Client: The target is a 2'-5' RNA ligase family protein from Treponema sp.: MEDNKINLLALIPHGNEIAVLKKIQARLVNEKVYPIHPLFCPLVLFNTKQTIKEQKEILEAMKNDFQKKKNPVQLREIERHGQWLSLAFNISFEIKKNRTEIQIADFPPLPKTISMPLVFVKKSEDYKTVFSSSFFNDVTENKKEIHSVEDLQKNLPSEIRVFKLALLEFSWDRKWEYAFHWEELDAKWVKIK

The starting minibinder is: MTKEERIARIRELLGDDGEKLIRAIRRNDPRLAMAWVIYFMGFTPPDHPFEIADLTIRALYDN

The two are predicted to dock like this:
Amino acid sequence: MEDNKINLLALIPHGNEIAVLKKIQARLVNEKVYPIHPLFCPLVLFNTKQTIKEQKEILEAMKNDFQKKKNPVQLREIERHGQWLSLAFNISFEIKKNRTEIQIADFPPLPKTISMPLVFVKKSEDYKTVFSSSFFNDVTENKKEIHSVEDLQKNLPSEIRVFKLALLEFSWDRKWEYAFHWEELDAKWVKIK
Amino acid sequence: MTKEERIARIRELLGDDGEKLIRAIRRNDPRLAMAWVIYFMGFTPPDHPFEIADLTIRALYDN
């Protein structure tokens, strides 16, 4: 049994909007703030009793739901979540099989909100200072943190129409290196015209 | 730090939200424990998610 791996399903933005998102990410990066690479939005964390076949079925069902509804992914705002700044997504999705048929006691729930991490602060004691108004306002003497986030959000695309739904395998070793090792096991493209 | 000292720190950082992670660590269930770490880091980050990840991995493997 491979005890150092777990799978998840993620949305990976593509198309013209990804270049804009990468520019926003780059403007947030500094000596204490690190980018997340690749940019992906986690959607589902699969439990250990879900087979790869079941995971691929969920991937296909989600692709079909996006395609049939023809609704682009709506982008909301940049939010602070602990040591992360994340881009909040307005996504509606349904997953029908994995939660009702196989249960593992104490497994994490499905997320209530959907977001894509953009940047993080590696040291926990730093993030309150780094993400404070003083850090975001050091560009000009009178800018406030709220104003800086507002400026970045003005360049935020309103929607994503081309993206990949990917089945990712995350792994870790016995030493934590502040990043997961990951591999794309499968993916389905979505293009909403 | 010992395994129990790491667990005590995790409980300090997460409070009641950490109970299921701690149970997974005590049962020596790395996939369930790391499922909670991934959940905290990627879905609903608390304060100190990288410290929680480090404490968990070390509690599972260093002792």
């Amino acid at each position: 049994m491979e005890d150092n791996k777990i799978n998840l399903l993620a949305l990976i933005p593509h198309g013209n909007e990804i270049a804009v998102l990468k520019k926003i990410q780059a403007r947030l990066v500094n000596e204490k703030v690190y980018p997340i690479h690749p940019l992906f939005c986690p959607l589902v964390l699969f439990n250990t009793k879900q087979t790869i076949k079941e995971q691929k079925e969920i991937l296909e069902a989600m692709k079909n739901d996006f395609q049939k509804k023809k609704n682009p992914v709506q982008l909301r705002e940049i939010e602070r979540h602990g040591q992360w700044l994340s881009l909040a997504f307005n996504i509606s999705f349904e997953i029908k099989k994995n939660r009702t048929e196989i249960q593992i006691a104490d497994f994490p729930p499905l997320p209530k909100t959907i977001s894509m991490p953009l940047v993080f602060v590696k040291k926990s004691e730093d993030y309150k200072t780094v993400f404070s108004s003083s850090f975001f306002n050091d560009v000009t003497e009178n800018k406030k943190e709220i104003h800086s986030v507002e400026d970045l959000q003005k360049n935020l695309p309103s929607e994503i129409r081309v993206f990949k739904l990917a089945l990712l395998e995350f792994s870790w070793d016995r030493k934590w290196e502040y990043a997961f090792h990951w591999e794309e096991l499968d993916a389905k493209w979505v293009k909403i015209k | 730090m010992t395994k129990e000292e790491r667990i005590a720190r995790i409980r300090e950082l997460l409070g009641d939200d950490g109970e299921k992670l701690i149970r997974a660590i005590r049962r020596n269930d790395p996939r369930l424990a790391m499922a909670w770490v991934i959940y905290f880091m990627g879905f609903t980050p608390p304060d100190h998610p990288f410290e929680i990840a480090d404490l968990t991995i070390r509690a599972l493997y260093d002792n």

Consultant: Every structure and binding effect discussed here is a computed prediction, not a measurement.

Client: I'm curious whether R27N/D54S is predicted to hold the target more firmly than the starting design.

Consultant: No, about as firmly. Binder Arg27 gives up its salt bridge to target Asp106. Ser54, replacing an aspartate that only grazes target Trp176, hydrogen-bonds to target Glu177, which also pairs with binder Arg58. Loss and gain may cancel, and the starting design remains the current lead.

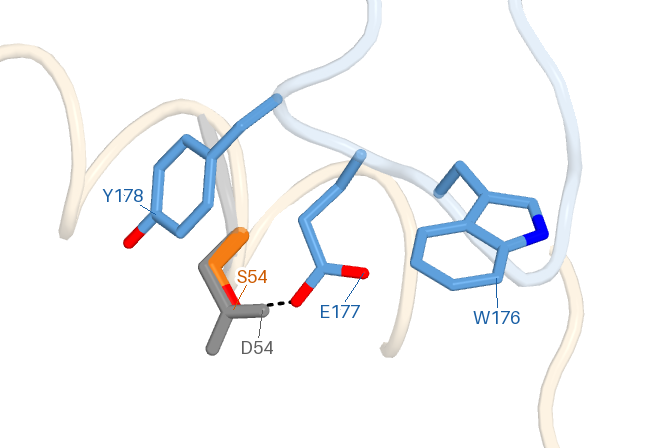
D54S near target Trp176 and Glu177, with the old side chain gray, the new one orange and target residues blue. The close-ups each come from a single predicted structure, whose polar contacts are dashed; the discussion ignores those that don't recur across predictions.

Client: Does the K20R/R31H/M34E/I38L variant bind more tightly in the prediction?

Consultant: No, far less tightly, with no reliable placement on the target. In the lead, binder Met34 lies against target Trp172 and Phe180, where a charged glutamate would plausibly fit poorly, but four simultaneous mutations leave the cause open.

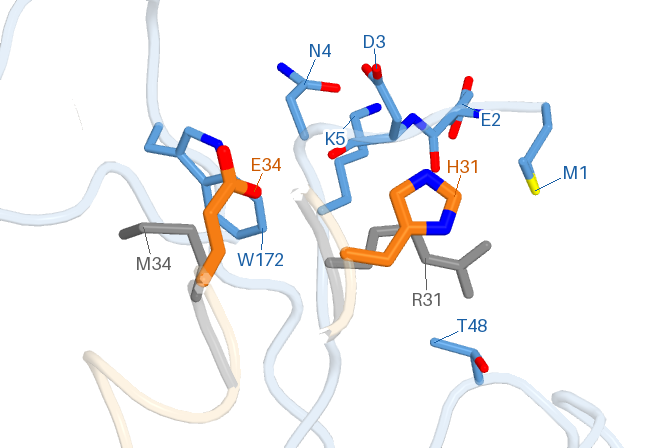
R31H and M34E laid onto the earlier pose, near target Asp3, Thr48 and Trp172.

Client: True or false: R31Q/D54E is expected to favor binding.

Consultant: True, and it becomes the current lead. Gln31 keeps arginine's packing on target Asp3 and Thr48, and its amide adds hydrogen bonds to the backbone of target Glu2 and Lys5. Glu54, one carbon longer than aspartate, now rests on target Trp176. Either could be responsible.

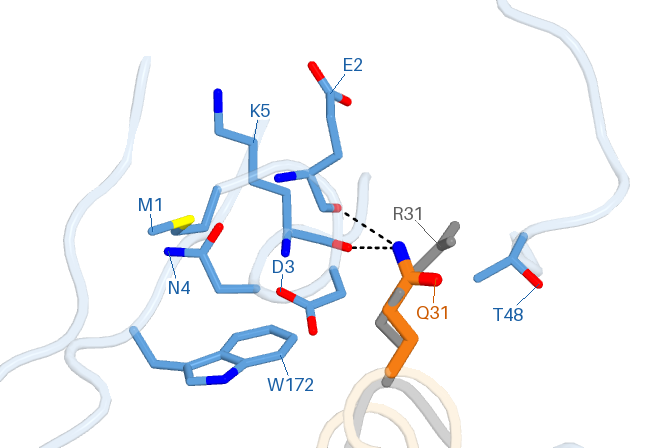
R31Q beside target Glu2, Asp3, Lys5 and Thr48.

Client: Would H48K/I57F give a firmer predicted hold than the current lead?

Consultant: No, about the same, so it is not kept. Ile57 touches only target Trp176, while Phe57 spreads across target Trp172 through Trp176, Ala179 and Phe180. Lys48, however, loses histidine's hydrogen bond to target Ser124, and binder Met41 leaves Phe180, perhaps offsetting the gain.

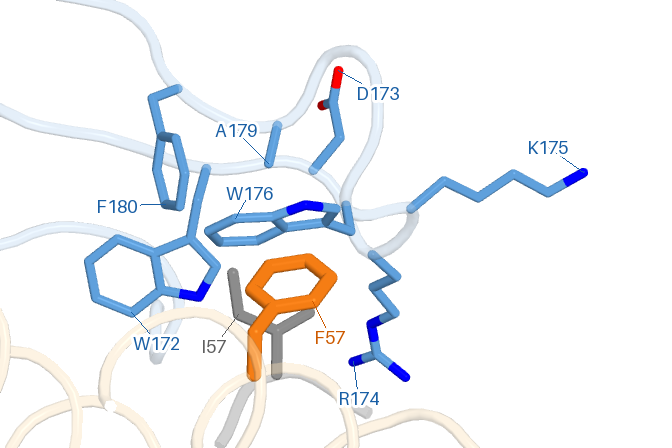
I57F against target Trp172 through Trp176, Ala179 and Phe180.

Client: Is the K20E/I57V variant modelled as binding more tightly?

Consultant: No, less tightly. Val57 still reaches target Trp176, but Glu20 loses lysine's contact with target Asp106, and the salt bridges from binder Arg23 and Arg27 to that aspartate vanish. A negative charge probably disturbs this positive cluster.

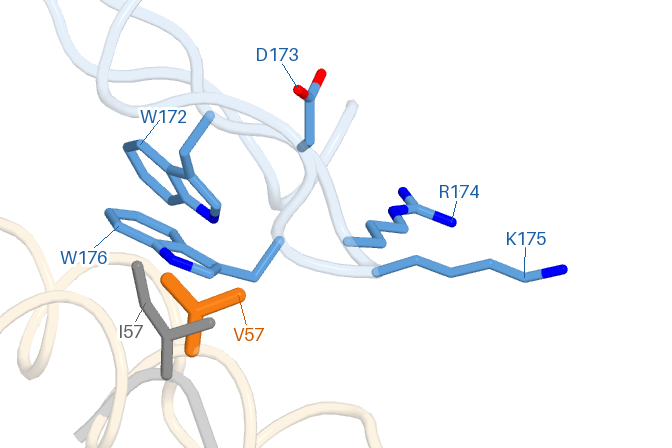
I57V near target Trp176.

Client: True or false: G42L/E54L should favor binding in the model.

Consultant: True, and both mutations carry forward. Gly42, having no side chain, hardly meets target Pro42, whereas leucine packs against target Phe40, Pro42 and Phe170. Since Leu54 mostly loses glutamate's contact with target Trp176, filling that hydrophobic space is the likelier benefit.

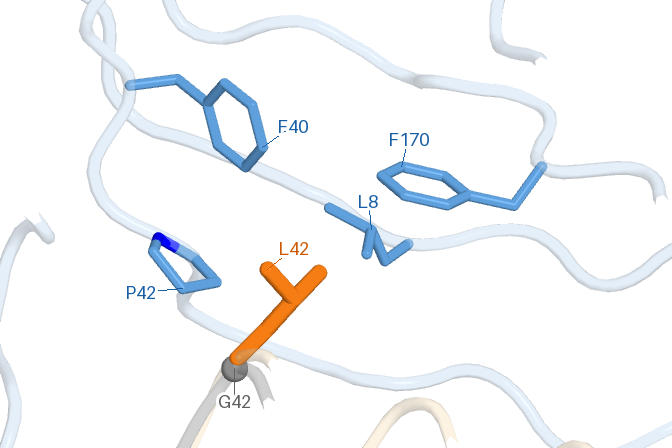
G42L among target Phe40, Pro42 and Phe170.

Client: I wonder whether A35L/Y61L firms up the predicted binding.

Consultant: No, it weakens it greatly. Ala35 sits on target Phe107 and Pro108; leucine leaves Phe107 and reaches target Ile6, Leu45 and Asn47. Leu61 cannot make tyrosine's hydrogen bond to target Trp172, and binder Arg23 loses its salt bridge. Crowding at 35 and the missing hydroxyl may both matter.

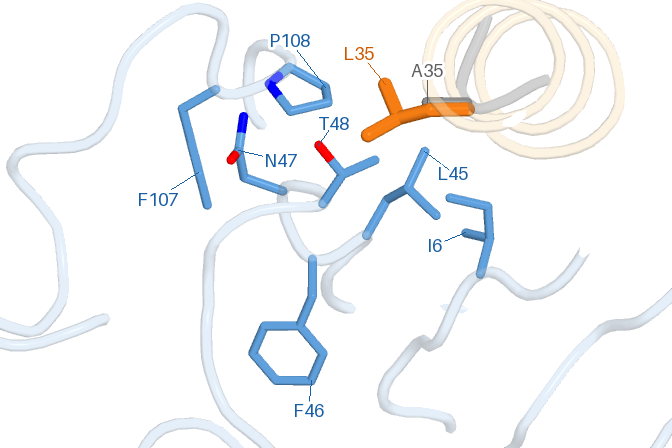
A35L near target Ile6, Leu45, Asn47, Phe107 and Pro108.

Client: Is tighter binding predicted for L32E/P45V?

Consultant: No, much looser. Val45 keeps proline's contacts with target His81 and Trp84. Glu32 largely loses leucine's packing on target Asp106 and Phe107, and both salt bridges to Asp106 break. Again, an acid beside that aspartate is the likely culprit.

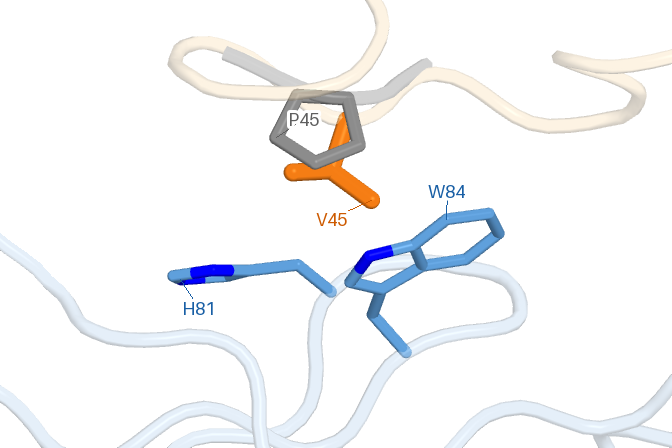
P45V beside target His81 and Trp84.

Client: True or false: R27A/Y61Q is predicted to favor binding.

Consultant: False; it is predicted to disfavor it. Ala27 cannot pair with target Asp106. Gln61 hydrogen-bonds to the backbone of target Arg174, but gives up tyrosine's packing there and its bond to target Trp172, apparently a poor trade.

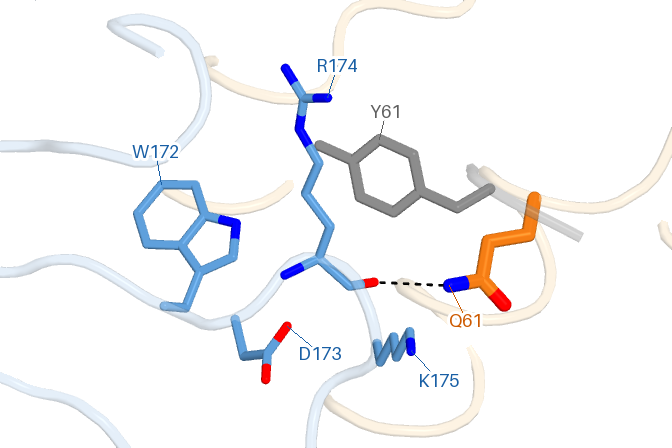
Y61Q near target Trp172 and Arg174.

Client: What about M41L/P49A/L54E/I57F: a firmer hold in the model?

Consultant: Yes, firmer, making this the current lead. Phe57 again extends along target Trp172 through Trp176, and the restored Glu54 hydrogen-bonds to Trp176. Leu41 keeps methionine's contact with target Phe180. Ala49 trades proline's packing on target Trp84 for a backbone hydrogen bond to target Gln83, and binder Asp47 gains a salt bridge to target Arg80. No single mutation can claim the credit.

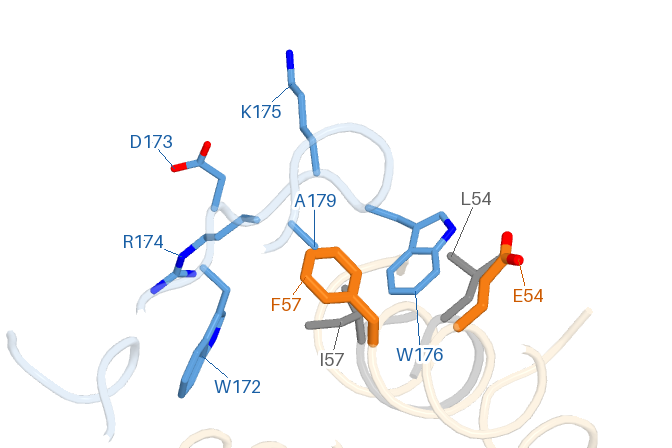
I57F and L54E along target Trp172 through Trp176.

Client: Does the V37K/F43Y/F50R/A53K variant come out tighter in the prediction?

Consultant: No, far weaker, with no trustworthy binding arrangement. In the lead, binder Phe50 packs on target Trp84 and Phe120, Ala53 on Trp176, and Phe43 on Pro42 through Leu45, while Val37 skims Phe180. Three positive charges and a hydroxyl probably overwhelm this nonpolar face.

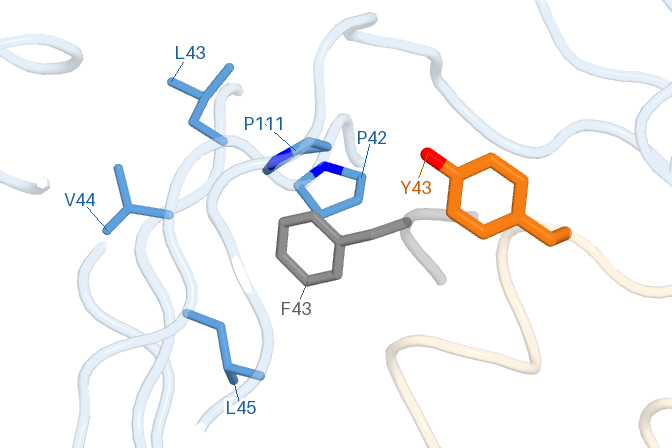
F43Y laid onto the earlier pose, near target Pro42 through Leu45 and Pro111.

Client: True or false: K20Y/A35Y/F43A/E54A would improve predicted binding.

Consultant: False; it sets it back severely. Ala43 forfeits nearly all of phenylalanine's packing, Ala54 loses target Trp176, and Tyr20 leaves target Asp106. Tyr35 adds a hydrogen bond to the backbone of target Leu45, yet binder Trp36 loses its own to Asp106, suggesting that the bulk displaces neighbors.

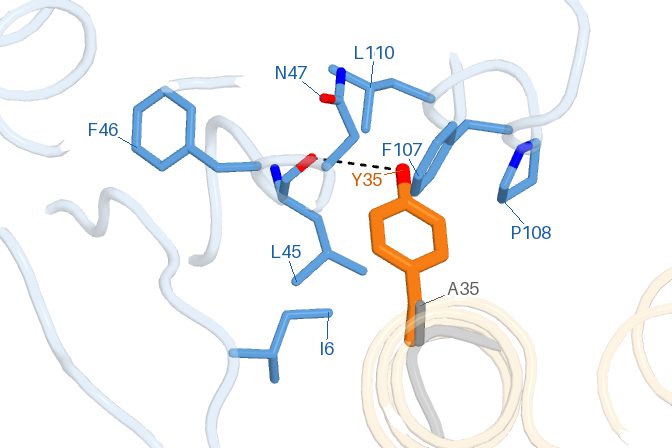
A35Y near target Ile6, Leu45, Phe107 and Pro108.

Client: I'd like to know whether A35V/Y61W makes the modelled grip firmer.

Consultant: No, about as firm, and the lead stands. Val35 keeps alanine's contacts with target Phe107 and Pro108 and adds Ile6. Trp61 packs on target Trp172 and Arg174 as tyrosine does, without the hydrogen bond. Modest growth at 35 and another aromatic at 61 seem tolerated.

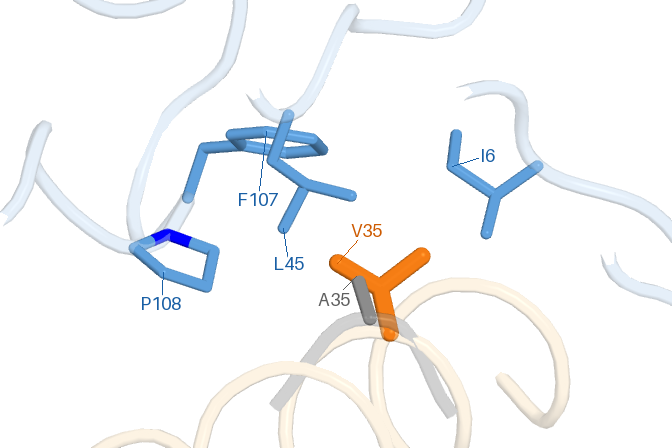
A35V among target Ile6, Phe107 and Pro108.

Client: Is L32F/E54G expected to bind more tightly?

Consultant: No, far less tightly, and the binder shifts. Phe32 meets target Ile104 instead of Asp106 and Phe107, Gly54 loses target Trp176, and binder Gln31 loses its original hydrogen bonds. The ring may be too bulky, and glycine may loosen its helix.

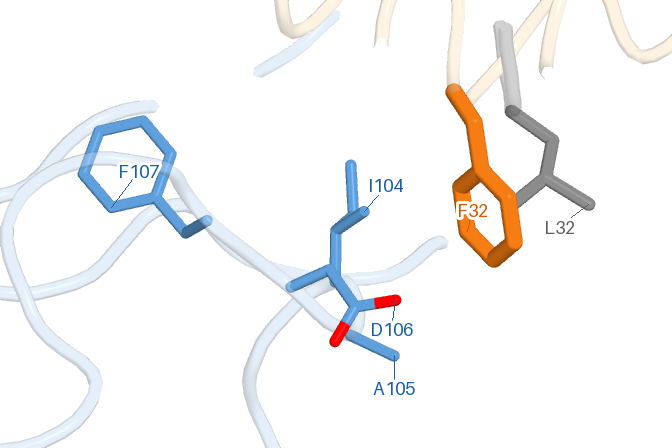
L32F near target Ile104, Asp106 and Phe107.

Client: True or false: the prediction favors F43V/F57Y.

Consultant: False; binding is predicted to weaken. Val43 keeps target Pro42 and Pro111 but misses Leu43, Val44 and Leu45. Tyr57 gains hydrogen bonds to the target backbone from Asp173 to Trp176, but packs less widely, and binder Glu54 loses its bond to Trp176. The new bonds apparently cannot repay those losses.

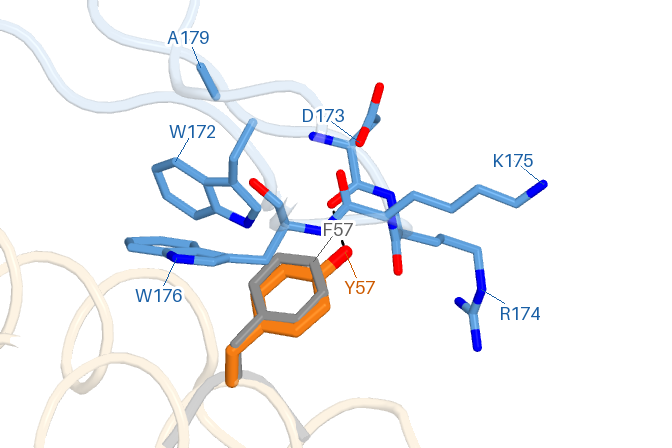
F57Y along target Asp173 through Trp176.

Client: Would F43M/E54W hold the target more firmly in the model?

Consultant: No, far less firmly. Met43 retains only target Pro42, so a flexible chain seems a poor substitute for the ring. Trp54 lies on target Glu177 and Tyr178 instead of Trp176, and binder Asp47 loses its salt bridge.

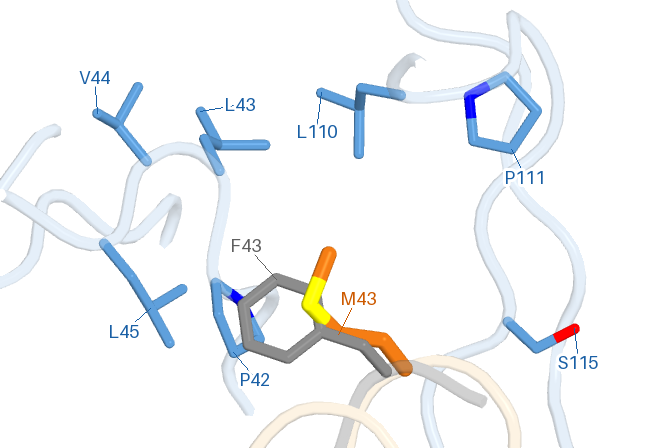
F43M near target Pro42 through Leu45 and Pro111.

Client: Which design is best overall?

Consultant: The lead carrying R31Q/M41L/G42L/P49A/D54E/I57F, predicted to bind far better than the start, with a confidently modelled interface: MTKEERIARIRELLGDDGEKLIRAIRRNDPQLAMAWVIYFLLFTPPDHAFEIAELTFRALYDN

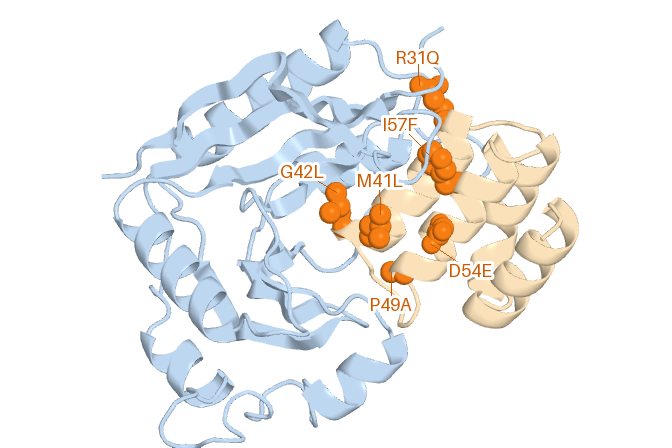
The final complex, with the target pale blue, the binder pale orange and side chains that differ from the start as orange spheres.

Client: What does this target want from a binder?

Consultant: The predictions favor a hydrophobic center, with binder Phe43 on target Pro42 through Leu45, Leu42 against target Phe40 and Phe170, and Phe50 on target Trp84 and Phe120. Around target Asp106 and Phe107, they favor positive side chains at binder 20, 23 and 27, with Leu32, Trp36 and a small residue at 35. Along target Trp172 through Trp176, they favor Phe57, an aromatic at 61 and Glu54, though leucine at 54 also appears in an improved design. Binder Gln31 suits the exposed backbone at the target's N-terminus.

They argue against acids near target Asp106, charges on the nonpolar face, bulk at binder 32 or 35, and replacing Phe43. Because the mutations all come in groups, each single-position preference remains an inference.